# Side-chain swaps in a nanobody against a Pseudomonadaceae adenylate cyclase

The starting design was a 122-residue nanobody (VHH) that could not be placed reliably on its target, an adenylate cyclase from Pseudomonadaceae. The target sequence may represent just one domain of the enzyme.

Target sequence: MQNAVEIQLQLPKPVAEALLTSLREELRQGLQLHWYDDRYRTVPAGLRSGRILTDYPALAGHKRTIGALQAALTAAQ

Starting nanobody: QVQLVESGGGMVQPGGSLRLSCAASGFTDDFDPMSWVRRAPGKGPEWVSTIIDLVDLTYYADSVKGRFTISRDNAKNTLYLQMNSLKPEDTALYYCARVTFDSDSLTLEVHWGQGTQVTVSS

Predicted complex (target, then binder):
């Protein structure tokens, strides 16, 4: 049995676009928040965001949801 | 599936400029960190610059600070490296790299282009 939750939503296109924008800004701010912590500052910059995402499931969730919204909006065009 | 294609390399005299491009396709997330890495003849890879997020997170190796500028056009899905005041030691094969986060395995993957040659000589 998989340890995953499946969610299906229908959103009006303008609402999906606004949500996408909001989630992208929240992810950016979340990465910025941790960027210079002692835990991460010695990690090469190209790998640091992934290391942060590994440690903060909510941020990983933002990234996955952004990907899903972008894919859905592209398919709707 | 996913692809990174570098272009814009060439031969230039010391003090000259070049702009490298890296066209990305097949990627679904524009928050992936993107980097330029170079390999001079007979040397190992040397990190040059990284950009993350859309605007404000750019990083440079000390050897290129003030001379090189990394930028990204998300509408065109293209990464750029503007190289000014080029020196013979900048001669190298320049690679575009992109780090993706695999949500299924919670792991990172690094994707590389094939590189574009920059040669700086008199």
């Amino acid at each position: 049995m998989q340890n995953a939750v499946e969610i299906q939503l229908q959103l009006p296109k303008p609402v999906a676009e606004a949500l996408l924008t909001s989630l992208r800004e929240e992810l950016r701010q979340g990465l910025q928040l941790h960027w210079y912590d002692d835990r991460y500052r010695t990690v090469p910059a190209g790998l640091r965001s992934g290391r942060i995402l590994t440690d903060y499931p909510a941020l990983a969730g933002h990234k996955r949801t952004i990907g899903a919204l972008q894919a859905a909006l592209t398919a709707a065009q | 599936q996913v692809q990174l294609v570098e272009s814009g390399g060439g031969m230039v005299q010391p003090g000259g400029s070049l702009r490298l491009s890296c066209a990305a396709s097949g990627f679904t997330d524009d928050f992936d960190p993107m980097s330029w890495v170079r390999r001079a003849p007979g040397k190992g890879p040397e990190w040059v610059s990284t950009i993350i997020d859309l605007v404000d997170l750019t990083y440079y190796a000390d050897s290129v600070k003030g001379r090189f500028t990394i930028s990204r056009d998300n509408a065109k899905n293209t990464l750029y490296l503007q190289m000014n005041s080029l020196k013979p030691e900048d001669t190298a094969l320049y690679y575009c790299a992109r780090v993706t986060f695999d949500s299924d395995s919670l792991t990172l993957e690094v994707h590389w282009g094939q590189g574009t040659q920059v040669t700086v000589s008199s």

Every structure and outcome described here was computed, and none was measured. Residues are numbered sequentially along each chain, without an antibody numbering scheme. Each trial was made on, and compared with, the best design so far, called the template.

## Trial 1: Y59V and S103D

Y59V and S103D left predicted binding about the same, and neither was kept. They removed an aromatic ring from CDR2 and added a negative charge to CDR3, but the nanobody's placement remained uncertain.

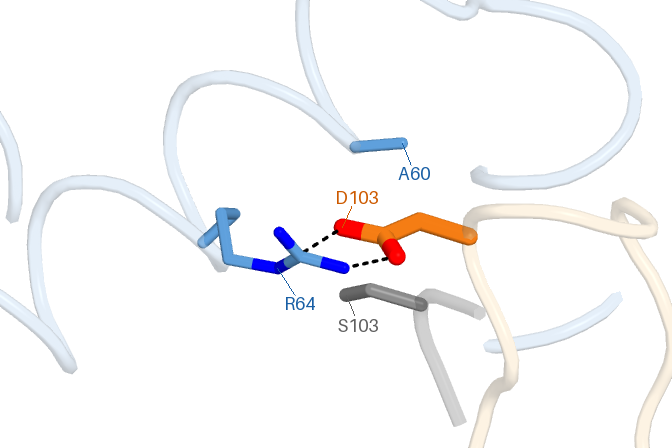
S103D is shown with target Ala60 and Arg64, with the old side chain gray, the new one orange and target residues blue. Dashes in these pictures mark polar contacts in a single prediction; some don't hold up in repeat predictions, and the text doesn't count them.

## Trial 2: D32F and D104T

Together, D32F and D104T were predicted to impair binding. Each removed a carboxylate, one from CDR1 and one from CDR3. Losing negative charge may have reduced attraction to basic target residues, though neither design had a dependable pose to support this.

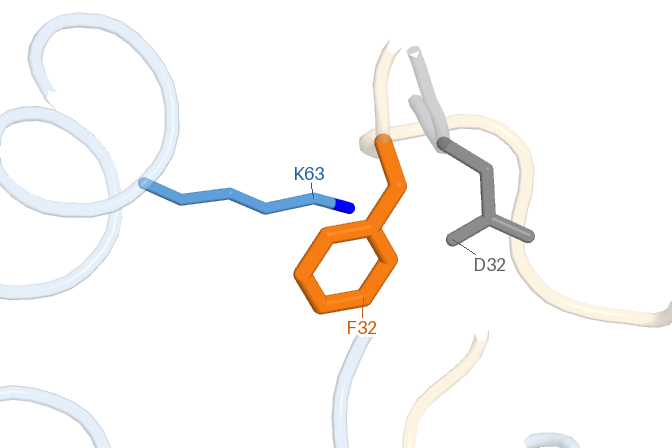
D32F is shown with target Lys63.

## Trial 3: P33L

On its own, P33L was predicted to impair binding. Proline restricts the backbone, so leucine may have loosened the end of CDR1. There were no reliable contacts to check this against.

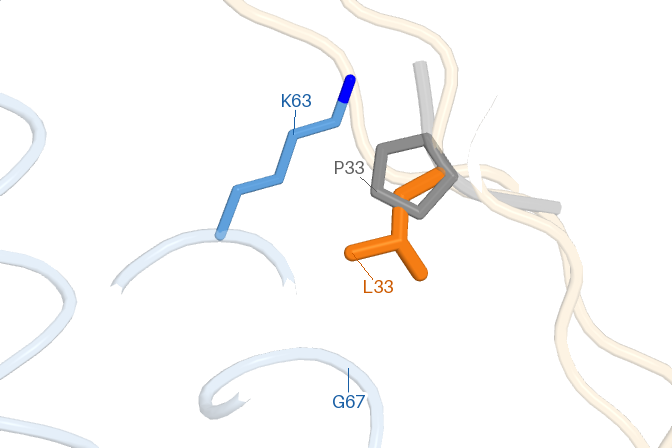
P33L appears with target Lys63 and Gly67.

## Trial 4: S103A and L108G

The CDR3 swaps S103A and L108G impaired predicted binding. Alanine removed a hydroxyl, while glycine removed a hydrophobic side chain and allowed more backbone freedom. With the pose unresolved, the cause stayed open.

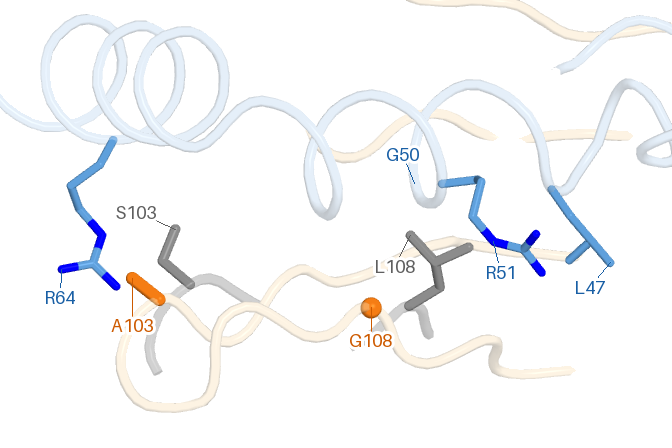
L108G and S103A are drawn with target Leu47, Gly50, Arg51 and Arg64.

## Trial 5: D29L and F101L

Combining D29L with F101L was predicted to impair binding. CDR1 lost a charge and CDR3 an aromatic ring. Either could have mattered, and neither design docked clearly enough to show which.

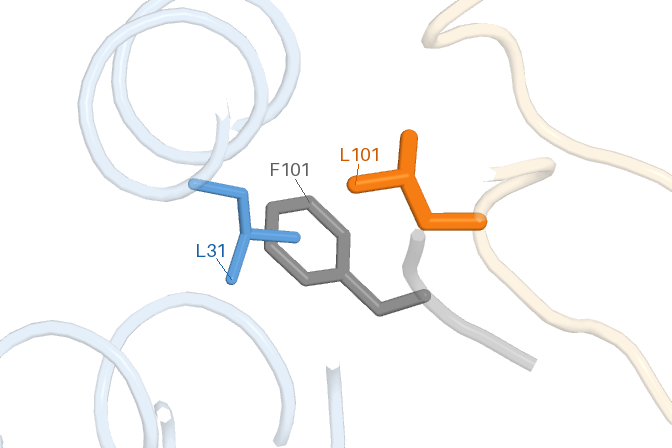
F101L is shown with target Leu31.

## Trial 6: F31G and L106W

With F31G and L106W, predicted binding was impaired. The pair stripped a bulky side chain from CDR1 and enlarged one in CDR3. No trustworthy contacts were available to explain the result.

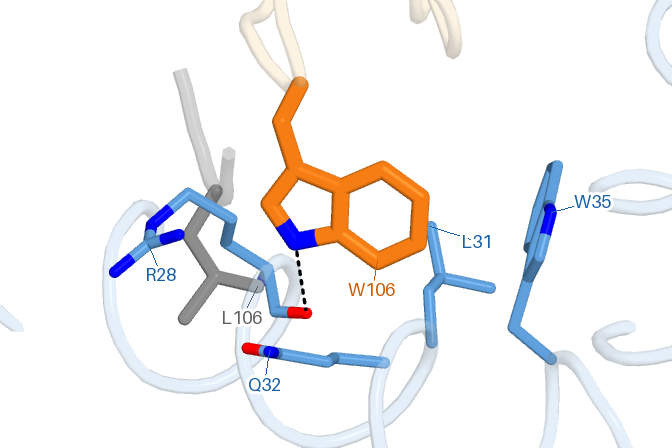
L106W appears with target Arg28, Leu31, Gln32 and Trp35.

## Trial 7: T50Y and F101W

T50Y with F101W was predicted to impair binding. Both introduced larger, aromatic side chains, so crowding was a possible cause, although the binding geometry remained unknown.

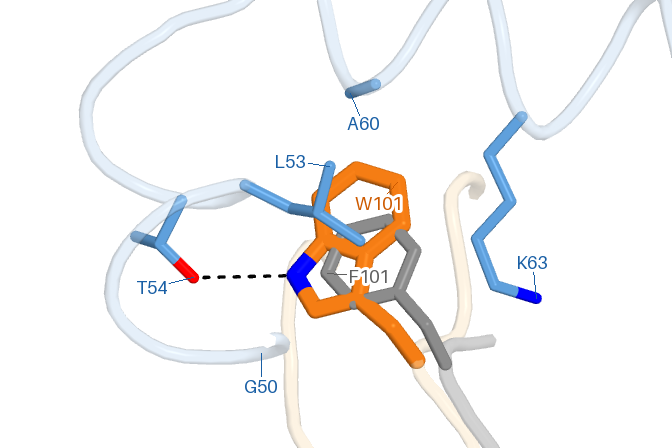
F101W is drawn with target Gly50, Leu53, Thr54, Ala60 and Lys63.

## Trial 8: I52L

The single swap I52L impaired predicted binding, leaving the starting design as the template. It preserved size and hydrophobicity but moved the side chain's branch point. Shape therefore seemed to matter at this CDR2 position, though no settled pose showed how.

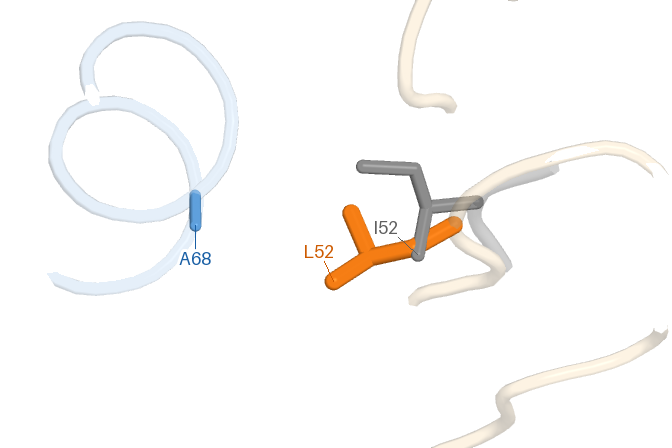
I52L is shown with target Ala68.

## Trial 9: L54F and L108F

L54F and L108F were predicted to improve binding greatly, and this variant became the template. The nanobody now had a well-defined pose. In CDR2, binder Phe54 lay against target Leu27 and Lys63 and made a backbone hydrogen bond to target Arg24. In CDR3, binder Phe108 rested on target Leu47, Gly50 and Arg51.

The rings may have anchored the two loops on separate helical patches. A flat ring can cover the aliphatic stems of lysine and arginine, or the backbone that a glycine leaves exposed. Because the swaps came together, neither could be credited alone.

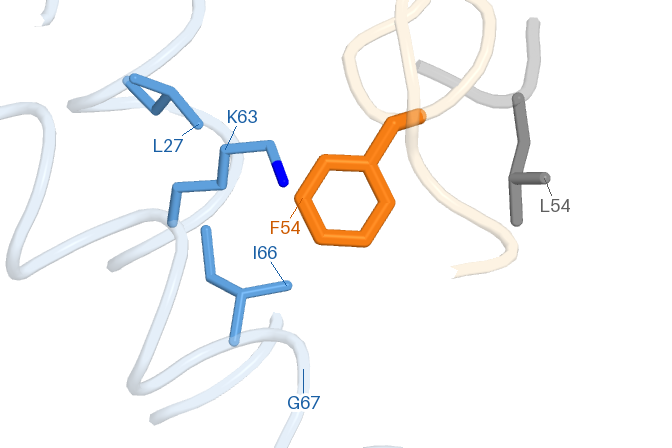
L54F is shown with target Leu27, Lys63, Ile66 and Gly67, with the old binder overlaid on the new pose.

## Trial 10: F31L

F31L was predicted to improve binding and was carried forward. In CDR1, binder Phe31 had leaned on target Gly67 and Gln70. The leucine gave up that packing and made a backbone hydrogen bond to target Lys63, while binder Asp29 lost its salt bridge to the same lysine.

The smaller side chain may have let the loop sit more comfortably against the helix, but the contacts alone did not explain the gain.

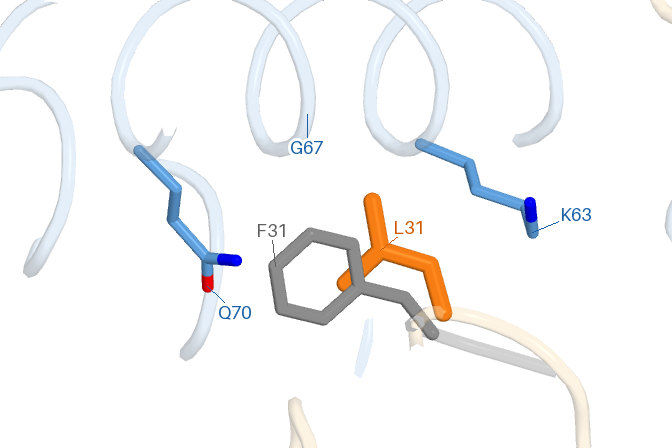
F31L appears with target Lys63, Gly67 and Gln70.

## Trial 11: F54Q and F108Y

F54Q plus F108Y was predicted to impair binding severely, and the template stayed. Binder Phe54 had touched target Lys63 and made a backbone hydrogen bond to target Arg24, while binder Phe108 had covered target Gly50. The variant could no longer be placed with confidence. Losing the ring at position 54, adding a hydroxyl at 108, or both may have unseated it.

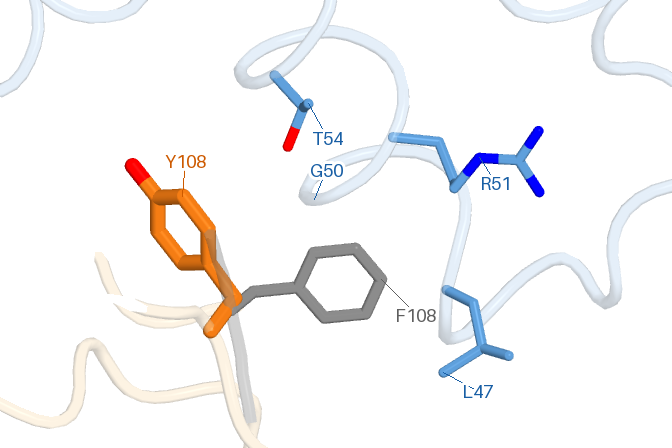
F108Y is shown with target Leu47, Gly50, Arg51 and Thr54, with the variant overlaid on the template's pose.

## Trial 12: V55I and F108Q

V55I and F108Q improved predicted binding, and both entered the template. Binder Val55 had contacted target Arg24, Leu27 and Arg28, with a backbone hydrogen bond to the last. Ile55 sat farther along that helix, against target Arg28, Leu31, Gln32 and Trp35. Where binder Phe108 had simply covered target Gly50, Gln108 lay against target Leu47 and Gly50 and hydrogen-bonded to their backbone.

The pose shifted as well. Binder Asp29 regained its salt bridge with target Lys63, and binder Asp30 formed one with target Arg24. Binder Leu31 traded its backbone hydrogen bond to target Lys63 for packing. Binder Trp47 lost contact with target Ala45, as did binder Ile52 with target Leu31.

The gain could have come from isoleucine's larger hydrophobic surface, from glutamine's amide matching exposed backbone, or from the rearrangement as a whole.

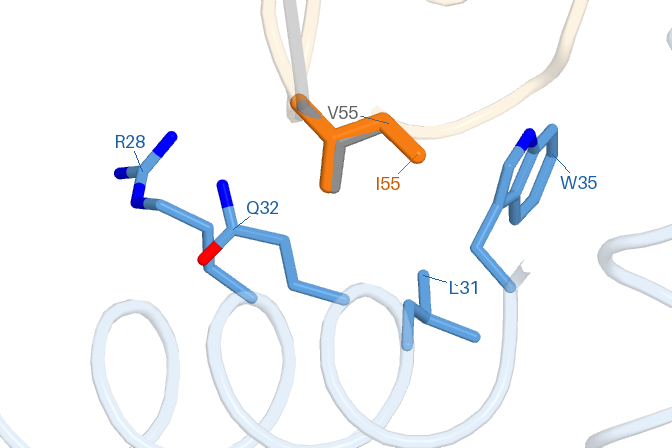
V55I is shown with target Arg28, Leu31, Gln32 and Trp35, with the old binder overlaid on the new pose.

## Trial 13: D29N and F54Y

D29N and F54Y were predicted to impair binding and were dropped. Binder Asp29 had paired with target Lys63, whereas neutral Asn29 found no lasting partner. Binder Phe54 had spread over target Arg24, Leu27, Arg28 and Leu31, with a backbone hydrogen bond to Arg28. Tyr54 instead touched target Leu27 and Ile66.

Binder Asp30 and Asp32 also lost their salt bridges to target Arg24 and Lys63, respectively. Binder Pro33 left target Gly46, while binder Trp47 reached target Pro44 and Gly46. These chemically modest swaps thus appeared to disturb the charge pairing across CDR1.

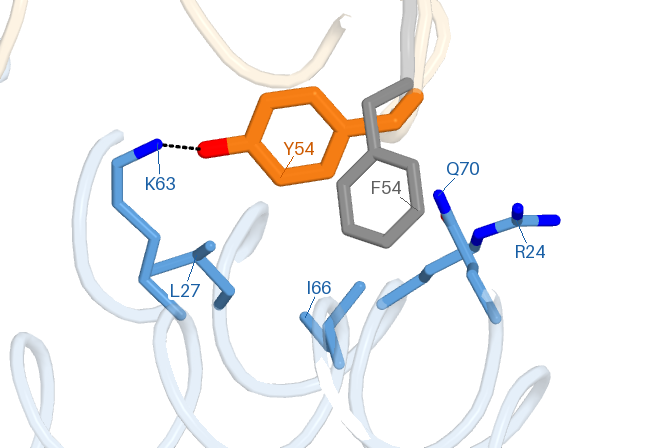
F54Y is drawn with target Arg24, Leu27, Lys63, Ile66 and Gln70, with the old binder overlaid on the new pose.

## Trial 14: L31F and L57D

Pairing L31F with L57D impaired predicted binding, so neither was kept. Binder Leu31 had nestled against target Lys63 and Ile66, but Phe31 met target Arg24, Leu27 and Arg28. Binder Phe54 lost its packing on the first two and its backbone hydrogen bond to the third, suggesting that the rings competed for one patch.

In CDR2, Asp57 exchanged leucine's contact with target Trp35 for a hydrogen bond to target Tyr36. That bond and new packing of binder Asp29 against target Lys63 apparently did not compensate.

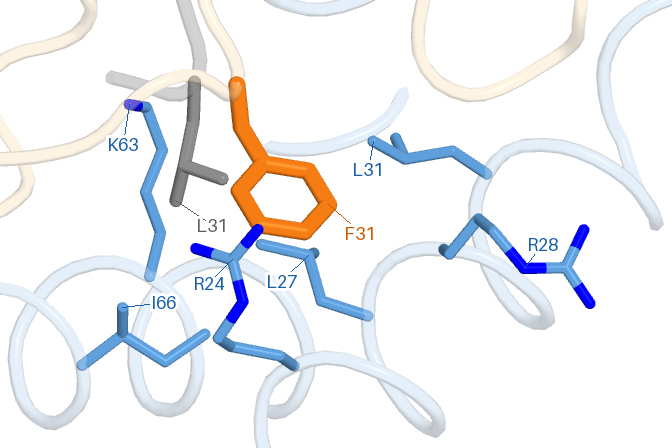
L31F appears with target Arg24, Leu27, Arg28, Leu31, Lys63 and Ile66.

## Trial 15: Y59W

Y59W alone was predicted to impair binding, and tyrosine was retained. In CDR2, binder Tyr59 had hydrogen-bonded to target Trp35 and touched target Ala45. Trp59 lay against both but made no hydrogen bond. The tyrosine hydroxyl was probably worth more here than extra aromatic surface.

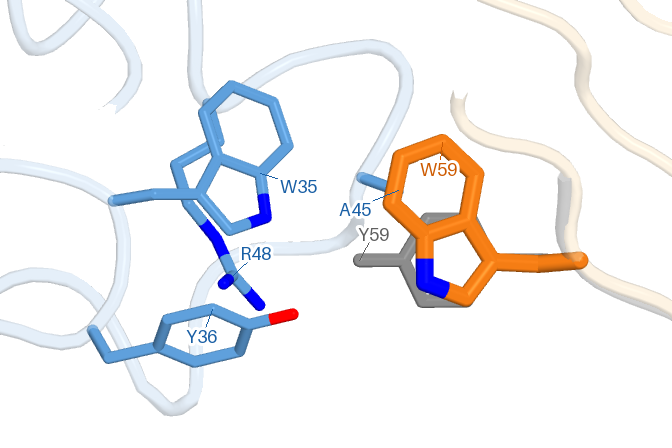
Y59W is shown with target Trp35, Tyr36, Ala45 and Arg48.

## Trial 16: D29L and Q108M

D29L with Q108M was predicted to impair binding sharply, and both were discarded. Binder Leu29 made no stable contact in place of the salt bridge to target Lys63. Binder Met108 still lay against target Leu47 and Gly50 but lacked glutamine's hydrogen bonds to their backbone. Since that packing survived, the lost polar interactions were the likely cause, although their shares could not be separated.

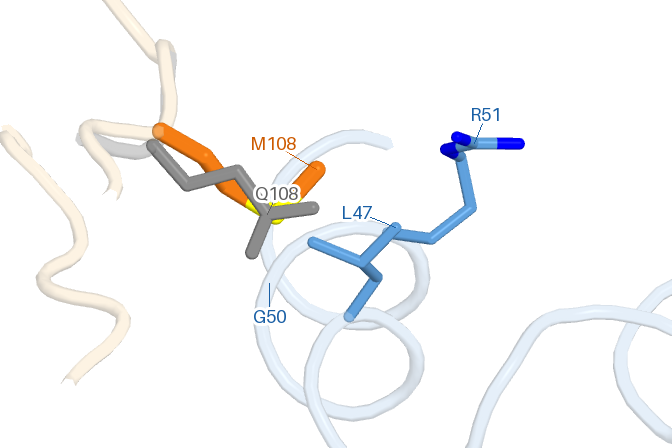
Q108M is drawn with target Leu47, Gly50 and Arg51.

## Trial 17: I55W and S103R

I55W and S103R greatly impaired predicted binding and were not kept. Binder Ile55 had fitted against target Arg28, Leu31, Gln32 and Trp35, while binder Ser103 had only grazed target Ala60 and Arg64. The variant had no reliable pose. Tryptophan may have been too bulky for its site, and the new arginine may have been repelled by target Arg64.

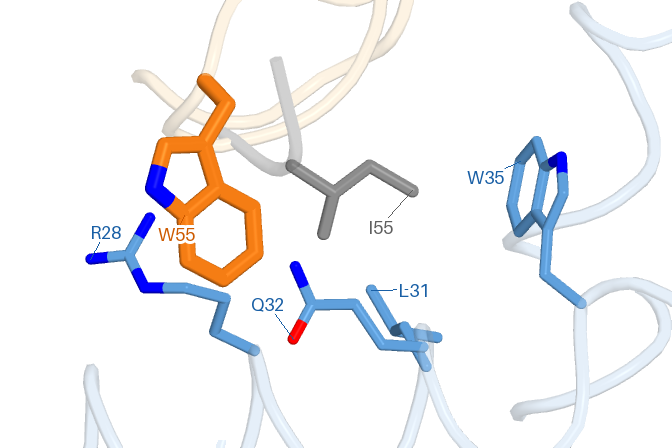
I55W is shown with target Arg28, Leu31, Gln32 and Trp35, with the variant overlaid on the template's pose.

## The design with F31L, L54F, V55I and L108Q

The template from trial 12 ranked highest overall. It had a confidently modelled interface and was predicted to bind far better than the start.

Final nanobody: QVQLVESGGGMVQPGGSLRLSCAASGFTDDLDPMSWVRRAPGKGPEWVSTIIDFIDLTYYADSVKGRFTISRDNAKNTLYLQMNSLKPEDTALYYCARVTFDSDSLTQEVHWGQGTQVTVSS

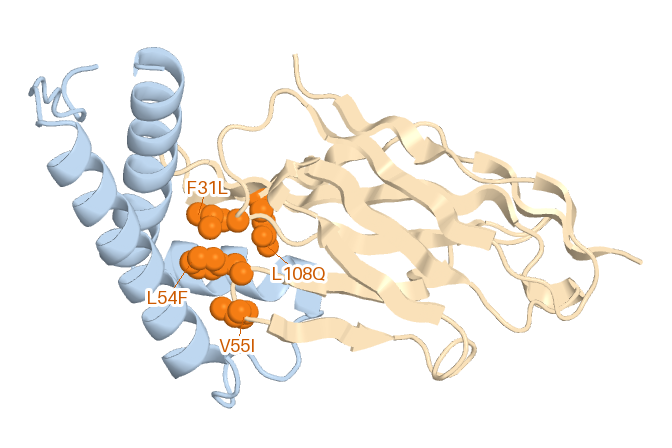
The whole final complex shows the target in pale blue and the binder in pale orange, with side chains that differ from the start as orange spheres.

## What the predictions favored against this target

The predictions favored acidic side chains facing the basic residues of this mostly helical site. Binder Asp29 and Asp32 paired with target Lys63, binder Asp30 with target Arg24, and binder Asp104 with target Arg64. Within CDR1, single swaps favored leucine over phenylalanine at 31 and, in the starting design, proline over leucine at 33.

CDR2 was best served by hydrophobic side chains of fitting shape. Its Phe54 and Ile55 covered the target helix from Arg24 to Trp35, while its Thr50, Ile52, Leu57 and Tyr59 gathered around target Trp35 and Ala45, with the tyrosine adding a hydrogen bond.

In CDR3, the preferred design spread binder Phe101 across target Gly50, Leu53, Thr54, Ala60 and Lys63. Binder Val99 touched target Leu47, and binder Leu106 made a backbone hydrogen bond to target Thr54. Binder Gln108 both packed and hydrogen-bonded at target Leu47 and Gly50.

The predictions disfavored trading salt bridges or hydrogen bonds for hydrophobic bulk. They also went against variants with tryptophan at binder positions 55, 59, 101 or 106, glutamine or tyrosine at 54, or arginine at 103. Most of these preferences came from paired swaps, so they were less certain than those isolated at positions 31, 33, 52 and 59.